Client: The target is an excisionase from Pseudomonadota: MSQILKYVLLKKHAEITGYSVGALEQKIDSGAWIEGIQWRKSPDGKRQINIEEYEKWVEGQPAAFSRKGKSSDANSNGRANE

The starting antibody Fv, numbered sequentially along each chain, is: VH: QVELVQSGAEVKKPGESLKISCKGSGYDFRTHAIGWVRQAPGKGLEWMGIISPKNSYKRYSPSFQGQVTISADKSISTAYLQWSSLKASDTAMYYCARSRGRRKGNDFEYWGQGTLVTVSS VL: DIALTQPASVSGSPGQSITISCTGTSSDVLYENYVSWYQQHPGKAPKLMIYEVNKRPSGVSNRFSGSKSGNTASLTISGLQAEDEADYYCSSLDSGGNGRVFGGGTKLTVL

Predicted starting complex, target first:
């Protein structure tokens, strides 16, 4: 049986994904990632990345670029409208 | 000073489309998330979803996924809430609200005045 | 899905202290200090009164204080005044990490 973590520390997430820690910190600091969605603080104050929301963010590309002709009903988080 | 100004009240019929707006001023619009909150007449507040205007990343409450579209045009500092086909149950007050801080993105410190949408035959 | 439960109404007399509770159905909802409280007068937009459990935005009276114990957050209003009569909503993160939820609201009546 496999267990899938919901949250990992920012440093571990960088290790798994290949982003630098600085690149992840910039996504947080710039507001490109929304607190309470892609990341949150644990009670000890550490930044935690939500793995599922990270994956949705990746699948929502190209959110960082202009999308000519893409309808607004196609969510950037990768879920299709019903 | 931070201000969110919403488009005016709307009276619509079922099946019609609608797009309401929320224009932010007094800050760099790109730096803070904009959320939408619904309040049906005599009812409580409902979180509908949120958008980051910087990259147009958005997230919907499960109750509203597929029911509305949230968007933003950062070139004119404006966020939008949009229906393709209104229902009578969409009758409500709709608020836009801005996050308190760029990294504190989910509590809403600044609110628009609200847009009343009435959908009746 | 996480519901935040608030009493439907509370009342108090001028000068008294009152407390409004907000209880989650999962400890994850009130975890990480993401509790906020909003005041709403009739016909007006909500106003943020408390964030991060117990912090006040600039311009909010120190008569408003917040706390959390276990899976219950509390808003306390001391020195109750007539203008405090309003609806009060708690809010916290959704347990699935998908944004926020609001409590059902509490009507405060000042007698």
């Amino acid at each position: 049986m496999s267990q899938i973590l919901k949250y990992v520390l920012l440093k571990k997430h960088a290790e798994i994904t290949g982003y630098s820690v600085g690149a992840l910190e910039q996504k947080i600091d710039s507001g490109a990632w929304i607190e309470g969605i892609q990341w949150r603080k644990s009670p000890d104050g550490k930044r935690q990345i939500n793995i599922e929301e990270y994956e949705k963010w990746v699948e929502g590309q190209p959110a960082a670029f202009s999308r000519k002709g893409k309808s607004s009903d196609a969510n950037s988080n990768g879920r299709a409208n019903e | 000073q931070v201000e969110l100004v919403q488009s005016g009240a709307e009276v619509k019929k079922p099946g019609e489309s609608l797009k309401i707006s929320c224009k932010g001023s007094g800050y760099d619009f790109r730096t803070h998330a904009i959320g939408w909150v619904r309040q049906a007449p005599g009812k409580g507040l409902e979180w509908m979803g949120i958008i980051s205007p910087k990259n147009s990343y958005k997230r919907y409450s499960p109750s509203f996924q597929g029911q509305v579209t949230i968007s933003a045009d950062k070139s004119i500092s404006t966020a939008y809430l949009q229906w393709s086909s209104l229902k009578a149950s969409d009758t409500a007050m709709y608020y836009c609200a801005r996050s308190r801080g760029r990294r504190k993105g989910n509590d809403f410190e600044y609110w628009g005045q609200g847009t009343l949408v009435t959908v009746s035959s | 899905d996480i519901a935040l439960t608030q009493p439907a109404s509370v009342s108090g007399s001028p000068g008294q202290s009152i407390t409004i509770s907000c209880t989650g159905t999962s400890s994850d909802v009130l975890y990480e200090n993401y509790v906020s409280w909003y005041q709403q007068h009739p016909g007006k937009a909500p106003k943020l009164m408390i964030y991060e459990v117990n912090k006040r935005p600039s311009g909010v009276s120190n008569r408003f204080s917040g706390s959390k114990s276990g899976n219950t957050a509390s808003l306390t209003i001391s020195g109750l005044q007539a203008e405090d009569e309003a609806d009060y909503y708690c809010s916290s993160l959704d347990s699935g990490g998908n944004g926020r939820v609001f409590g059902g609201g509490t009507k405060l009546t000042v007698l």

What is the site like?

Consultant: It centres on target residues Asp29 to Pro43, running through helix, loop and strand, with Glu53 and Trp57 on another helix. Every effect rests on a model's rating of a predicted interface, so structures and outcomes alike are computed, not measured.

Client: Trial 1 makes VH Tyr57→Ala and VH Arg102→Lys. What do the original residues touch?

Consultant: They sit in CDR-H2 and CDR-H3, but the starting design has no reliable pose, so none of its contacts can be assigned. The pair is expected to reduce affinity, leaving the start as the current lead.

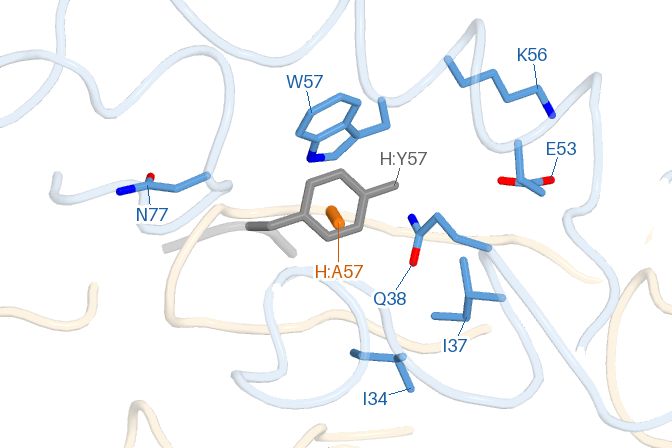
VH Tyr57→Ala, with the old side chain gray, the new one orange, and target residues including Gln38, Glu53 and Trp57 blue. Throughout, dashed lines are the polar contacts of just the one model drawn; only those that persist from model to model count as bonds in the text.

Client: Trial 2 pairs VH Arg102→Lys with VL Leu93→Tyr in CDR-L3.

Consultant: Predicted affinity falls. Lysine keeps the positive charge and tyrosine adds bulk, but their effects cannot be separated.

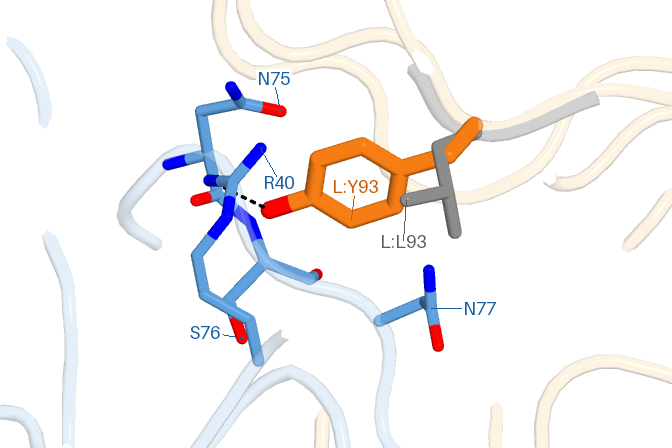
VL Leu93→Tyr, with the old binder overlaid on the new pose, and target Arg40 and Asn77.

Client: What about trial 3, VL Tyr31→Asp and VL Tyr34→Ile?

Consultant: Removing both CDR-L1 rings is expected to reduce affinity. Lost aromatic surface may matter, as may the added negative charge.

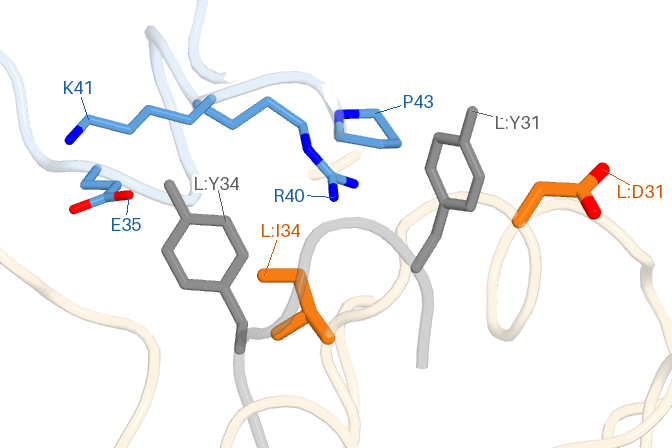
VL Tyr31→Asp and VL Tyr34→Ile, with target Glu35, Arg40, Lys41 and Pro43.

Client: Trial 4 is VH Tyr57→Thr alone.

Consultant: Expected affinity drops. Threonine also has a hydroxyl, which suggests that tyrosine's ring or reach is what counts.

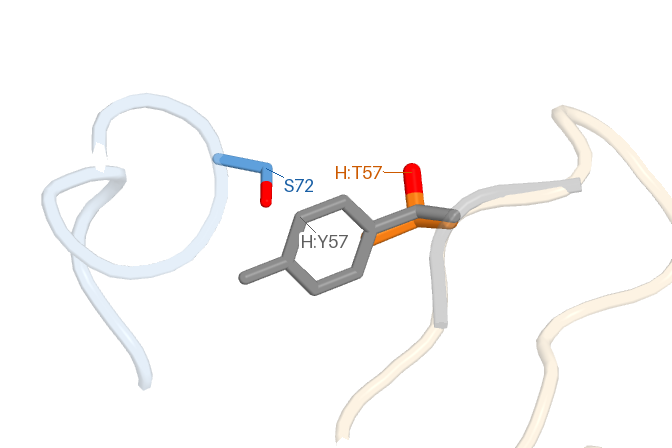
VH Tyr57→Thr, with the old binder overlaid on the new pose, and target Ser72.

Client: And trial 5, VL Tyr34→Trp?

Consultant: It is expected to reduce affinity. Aromatic character alone seems insufficient: tryptophan is larger and lacks the hydroxyl.

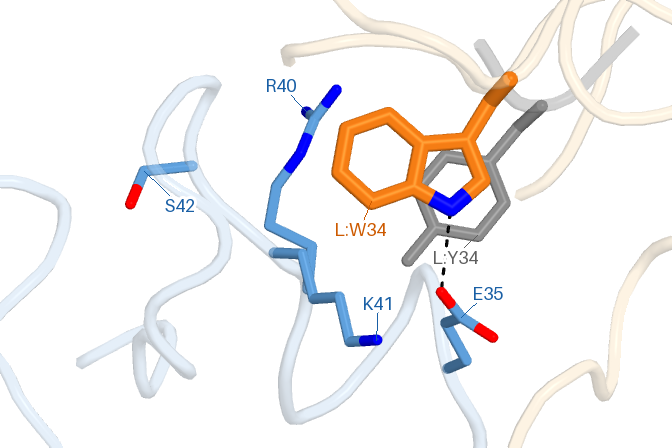
VL Tyr34→Trp, with target Glu35, Arg40, Lys41 and Ser42.

Client: Trial 6 makes VH Ser52→Phe in CDR-H2.

Consultant: The prediction is reduced affinity, perhaps because a bulky ring fits poorly in place of a small polar group.

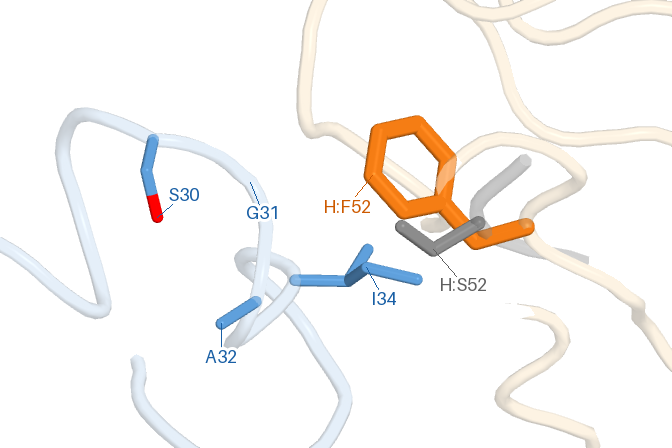
VH Ser52→Phe, with target Gly31, Ala32 and Ile34.

Client: Trial 7 combines VH Arg59→His in CDR-H2 with VH Gly105→Phe in CDR-H3.

Consultant: Together they lower predicted affinity. Replacing glycine could restrict the loop, though no dependable pose supports that guess.

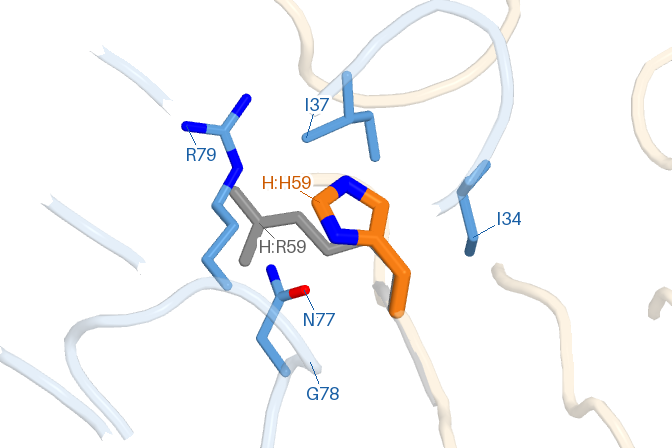
VH Arg59→His, with the old binder overlaid on the new pose, and target Ile34, Ile37 and Asn77.

Client: How does trial 8 fare, with VH Gly105→Leu and VL Asn98→Thr in CDR-L3?

Consultant: Affinity is expected to decline. Both bulky replacements of this glycine accompany losses, but neither comes alone.

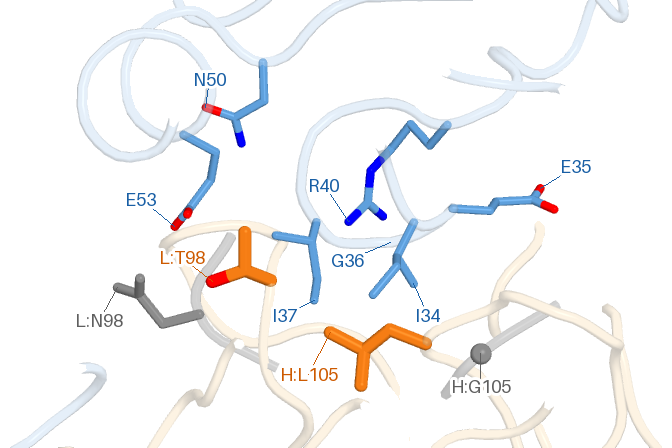
VH Gly105→Leu and VL Asn98→Thr, with the old binder overlaid on the new pose, and target Glu35, Ile37 and Glu53.

Client: Trial 9 is VH Arg59→Asn.

Consultant: Predicted affinity stays about level, so this charge seems dispensable in the starting design. The mutation is not kept.

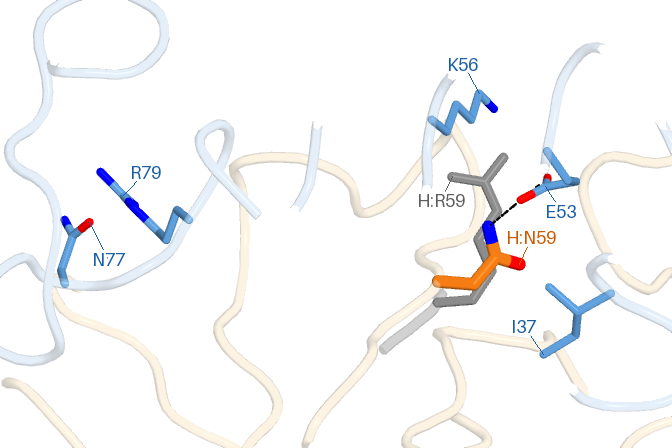
VH Arg59→Asn, with target Ile37, Glu53 and Lys56.

Client: Trial 10 changes its neighbour, VH Lys58→Thr.

Consultant: That is expected to leave affinity essentially unchanged, suggesting the lysine contributes little. The start remains the current lead.

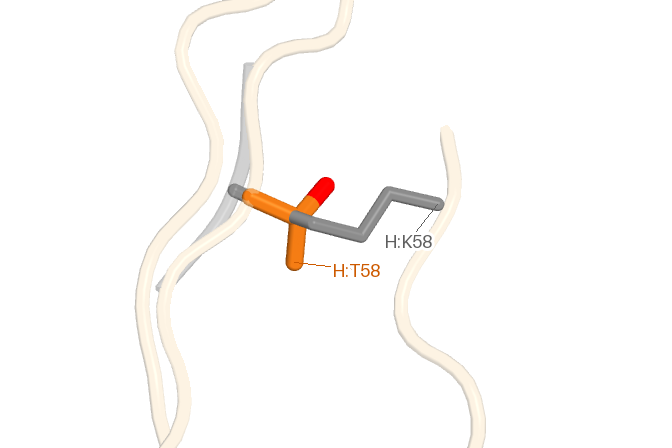
VH Lys58→Thr, with the old binder overlaid on the new pose and no target residue near enough to draw.

Client: And trial 11, VH Arg102→Gln?

Consultant: It is expected to enhance affinity greatly, and this variant becomes the current lead. A credible pose appears, with VH Gln102 resting against target Asp29 and Gly31, where the helix gives way to the loop. Arginine might seem the natural partner for an aspartate, but a shorter, neutral amide may fit this corner better.

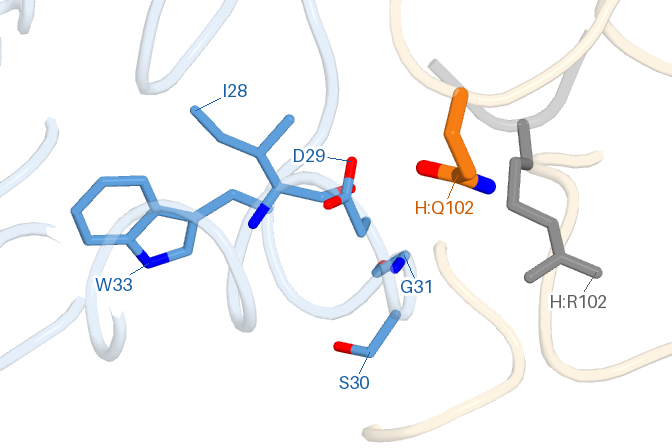
VH Arg102→Gln, with target Asp29, Ser30 and Gly31.

Client: Trial 12 tries VH Tyr57→Met and VL Gly97→Lys.

Consultant: In the current lead, the tyrosine lies against target Gln38 and Trp57, while the CDR-L3 glycine grazes target Gly36, Ile37 and Glu53. The pair is expected to reduce affinity and is dropped. The pose shifts: methionine meets target Ile34 and Gln38 but loses Trp57, and lysine finds no stable partner. VL Asn98 gains a hydrogen bond to target Glu53, apparently too little compensation. Lost aromatic packing would also fit the alanine and threonine results at VH position 57.

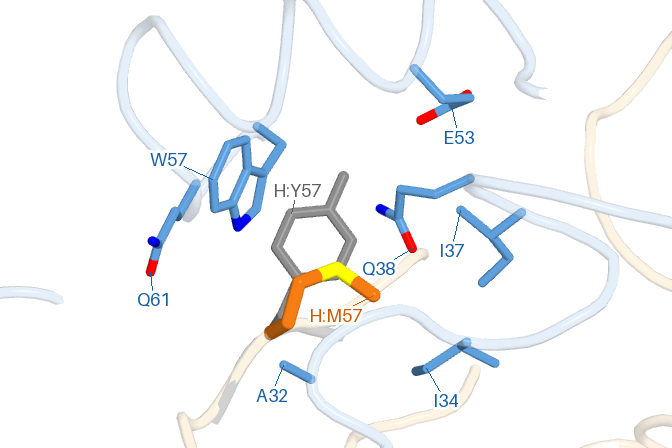
VH Tyr57→Met, with target Ile34, Gln38 and Trp57.

Client: Trial 13 tries VL Glu32→Gly and VL Gly97→Leu.

Consultant: The CDR-L1 glutamate leans on target Pro43, and the glycine has those same glancing contacts. Predicted affinity rises, so both mutations join the current lead. VL Gly32 only brushes target Arg40 and Pro43, and VL Leu97 makes no lasting contact. Elsewhere, VL Asn98 gains hydrogen bonds to target Asn50 and Glu53, and VH Thr31 meets target Ser30. The benefit may therefore be indirect, through how the loops settle, and neither mutation can take sole credit.

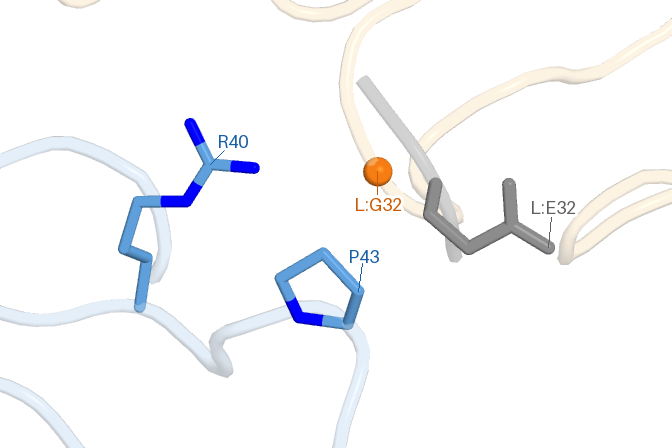
VL Glu32→Gly, with target Arg40 and Pro43.

Client: What of trial 14, VH Thr31→Ile and VH Ser52→Tyr?

Consultant: The CDR-H1 threonine touches target Ser30. The serine hydrogen-bonds to the backbone of target Gly31 and sits against Ile34. A large reduction in affinity is expected, so the current lead stands. The variant cannot be placed reliably. Since phenylalanine alone at VH position 52 also fares poorly, crowding by the ring is plausible, although isoleucine may contribute.

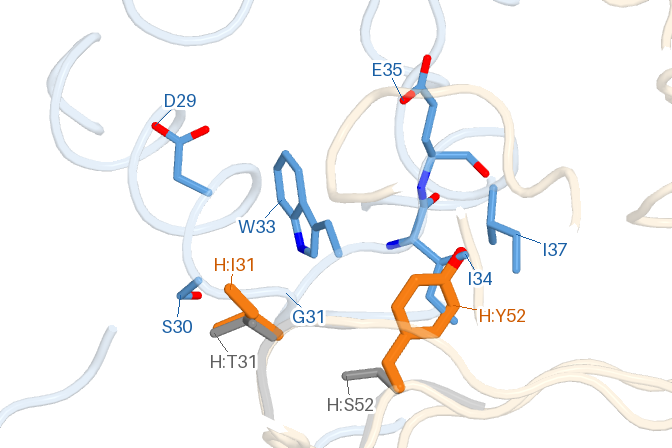
VH Thr31→Ile and VH Ser52→Tyr, overlaid on the earlier design's pose, with target Ser30, Gly31 and Ile34.

Client: Trial 15 makes VH Thr31→Lys and VL Asp94→Gly.

Consultant: The threonine again starts against target Ser30, while the CDR-L3 aspartate has no consistent target partner. This pair is expected to enhance affinity and is carried forward. Lysine keeps the Ser30 contact, and glycine skims target Arg40. VH Gln102 gains a hydrogen bond to the backbone of target Asp29, VH Ala33 meets target Ile34, and VL Tyr31 meets target Arg40.

In exchange, backbone hydrogen bonds from VH Lys104 to target Glu35 and from VL Ser95 to target Lys6 disappear, as does the contact of VL Leu93 with target Gly36. The interface seems to reseat favorably, though which mutation drives that is unresolved.

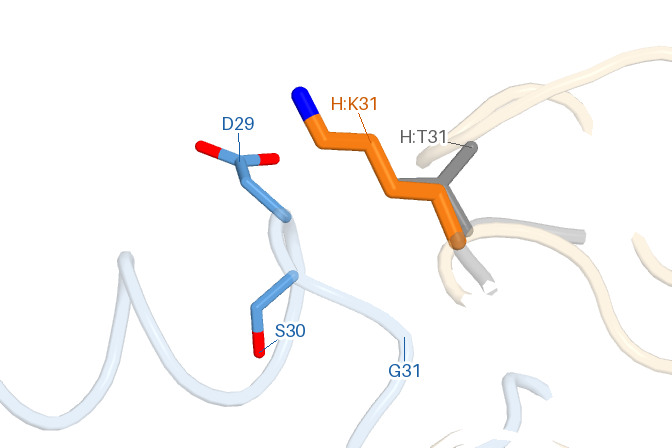
VH Thr31→Lys, with the old binder overlaid on the new pose, and target Asp29, Ser30 and Gly31.

Client: Trial 16 makes VH Gln102→Lys and VL Tyr31→Phe.

Consultant: The glutamine holds target Asp29 through packing and that backbone hydrogen bond, and the tyrosine covers target Arg40, Ser42 and Pro43. Expected affinity falls, and neither mutation is kept. Lysine still touches Asp29 but loses the bond, while phenylalanine scarcely reaches Arg40. VH Tyr57 also loses target Gln38 and its hydrogen bond to Glu53, and VL Tyr34 loses packing against target Lys41. New contacts, including a hydrogen bond from VL Asn33 to the backbone of target Pro43, apparently fall short. The missing amide, the missing hydroxyl or both could be responsible.

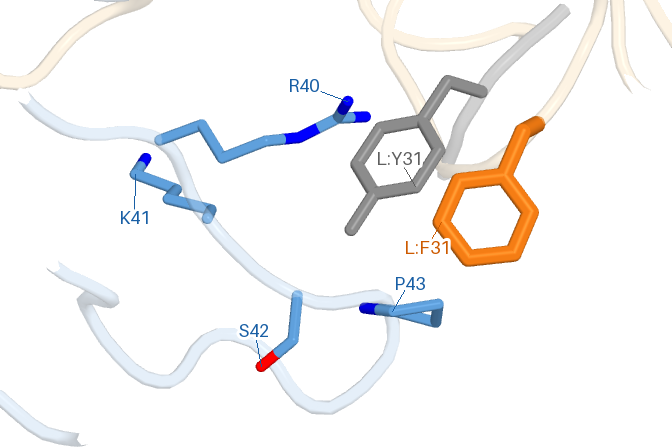
VL Tyr31→Phe, with target Arg40, Ser42 and Pro43.

Client: Which design comes out best overall?

Consultant: The one from trial 15, with VH Thr31→Lys, VH Arg102→Gln, VL Glu32→Gly, VL Asp94→Gly and VL Gly97→Leu. Its predicted affinity is far above the start's, though confidence in its interface is only moderate.

Its sequence is: VH: QVELVQSGAEVKKPGESLKISCKGSGYDFRKHAIGWVRQAPGKGLEWMGIISPKNSYKRYSPSFQGQVTISADKSISTAYLQWSSLKASDTAMYYCARSRGQRKGNDFEYWGQGTLVTVSS VL: DIALTQPASVSGSPGQSITISCTGTSSDVLYGNYVSWYQQHPGKAPKLMIYEVNKRPSGVSNRFSGSKSGNTASLTISGLQAEDEADYYCSSLGSGLNGRVFGGGTKLTVL

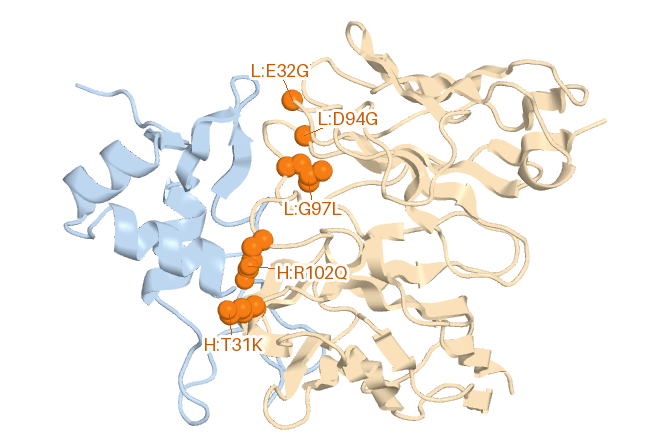
The whole final complex, with the target pale blue, the binder pale orange and side chains that differ from the start as orange spheres.

Client: So what does this target want from a binder?

Consultant: Most clearly, the predictions favor neutral glutamine at VH position 102, against target Asp29. They also favor a small hydrogen-bonding residue at VH position 52, where serine joins VH Ala33 and VH Ile50 around target Ile34.

Tyrosines carry much of the remaining modelled interface: VH Tyr57 at target Gln38, Glu53 and Trp57, VL Tyr34 at target Glu35, Arg40 and Lys41, and VL Tyr31 at target Arg40, Ser42 and Pro43. VH Arg103 forms a salt bridge with target Asp29, and VH Arg59 with target Glu53, but neither is shown to be essential. Glycine in place of the acids at VL positions 32 and 94 is favored, on evidence from paired mutations only.

The predictions argue against rings at VH position 52, against replacing those tyrosines, and against arginine at VH position 102. Less certainly, they disfavor lysine there and bulk at VH Gly105, whose backbone hydrogen-bonds to target Glu35.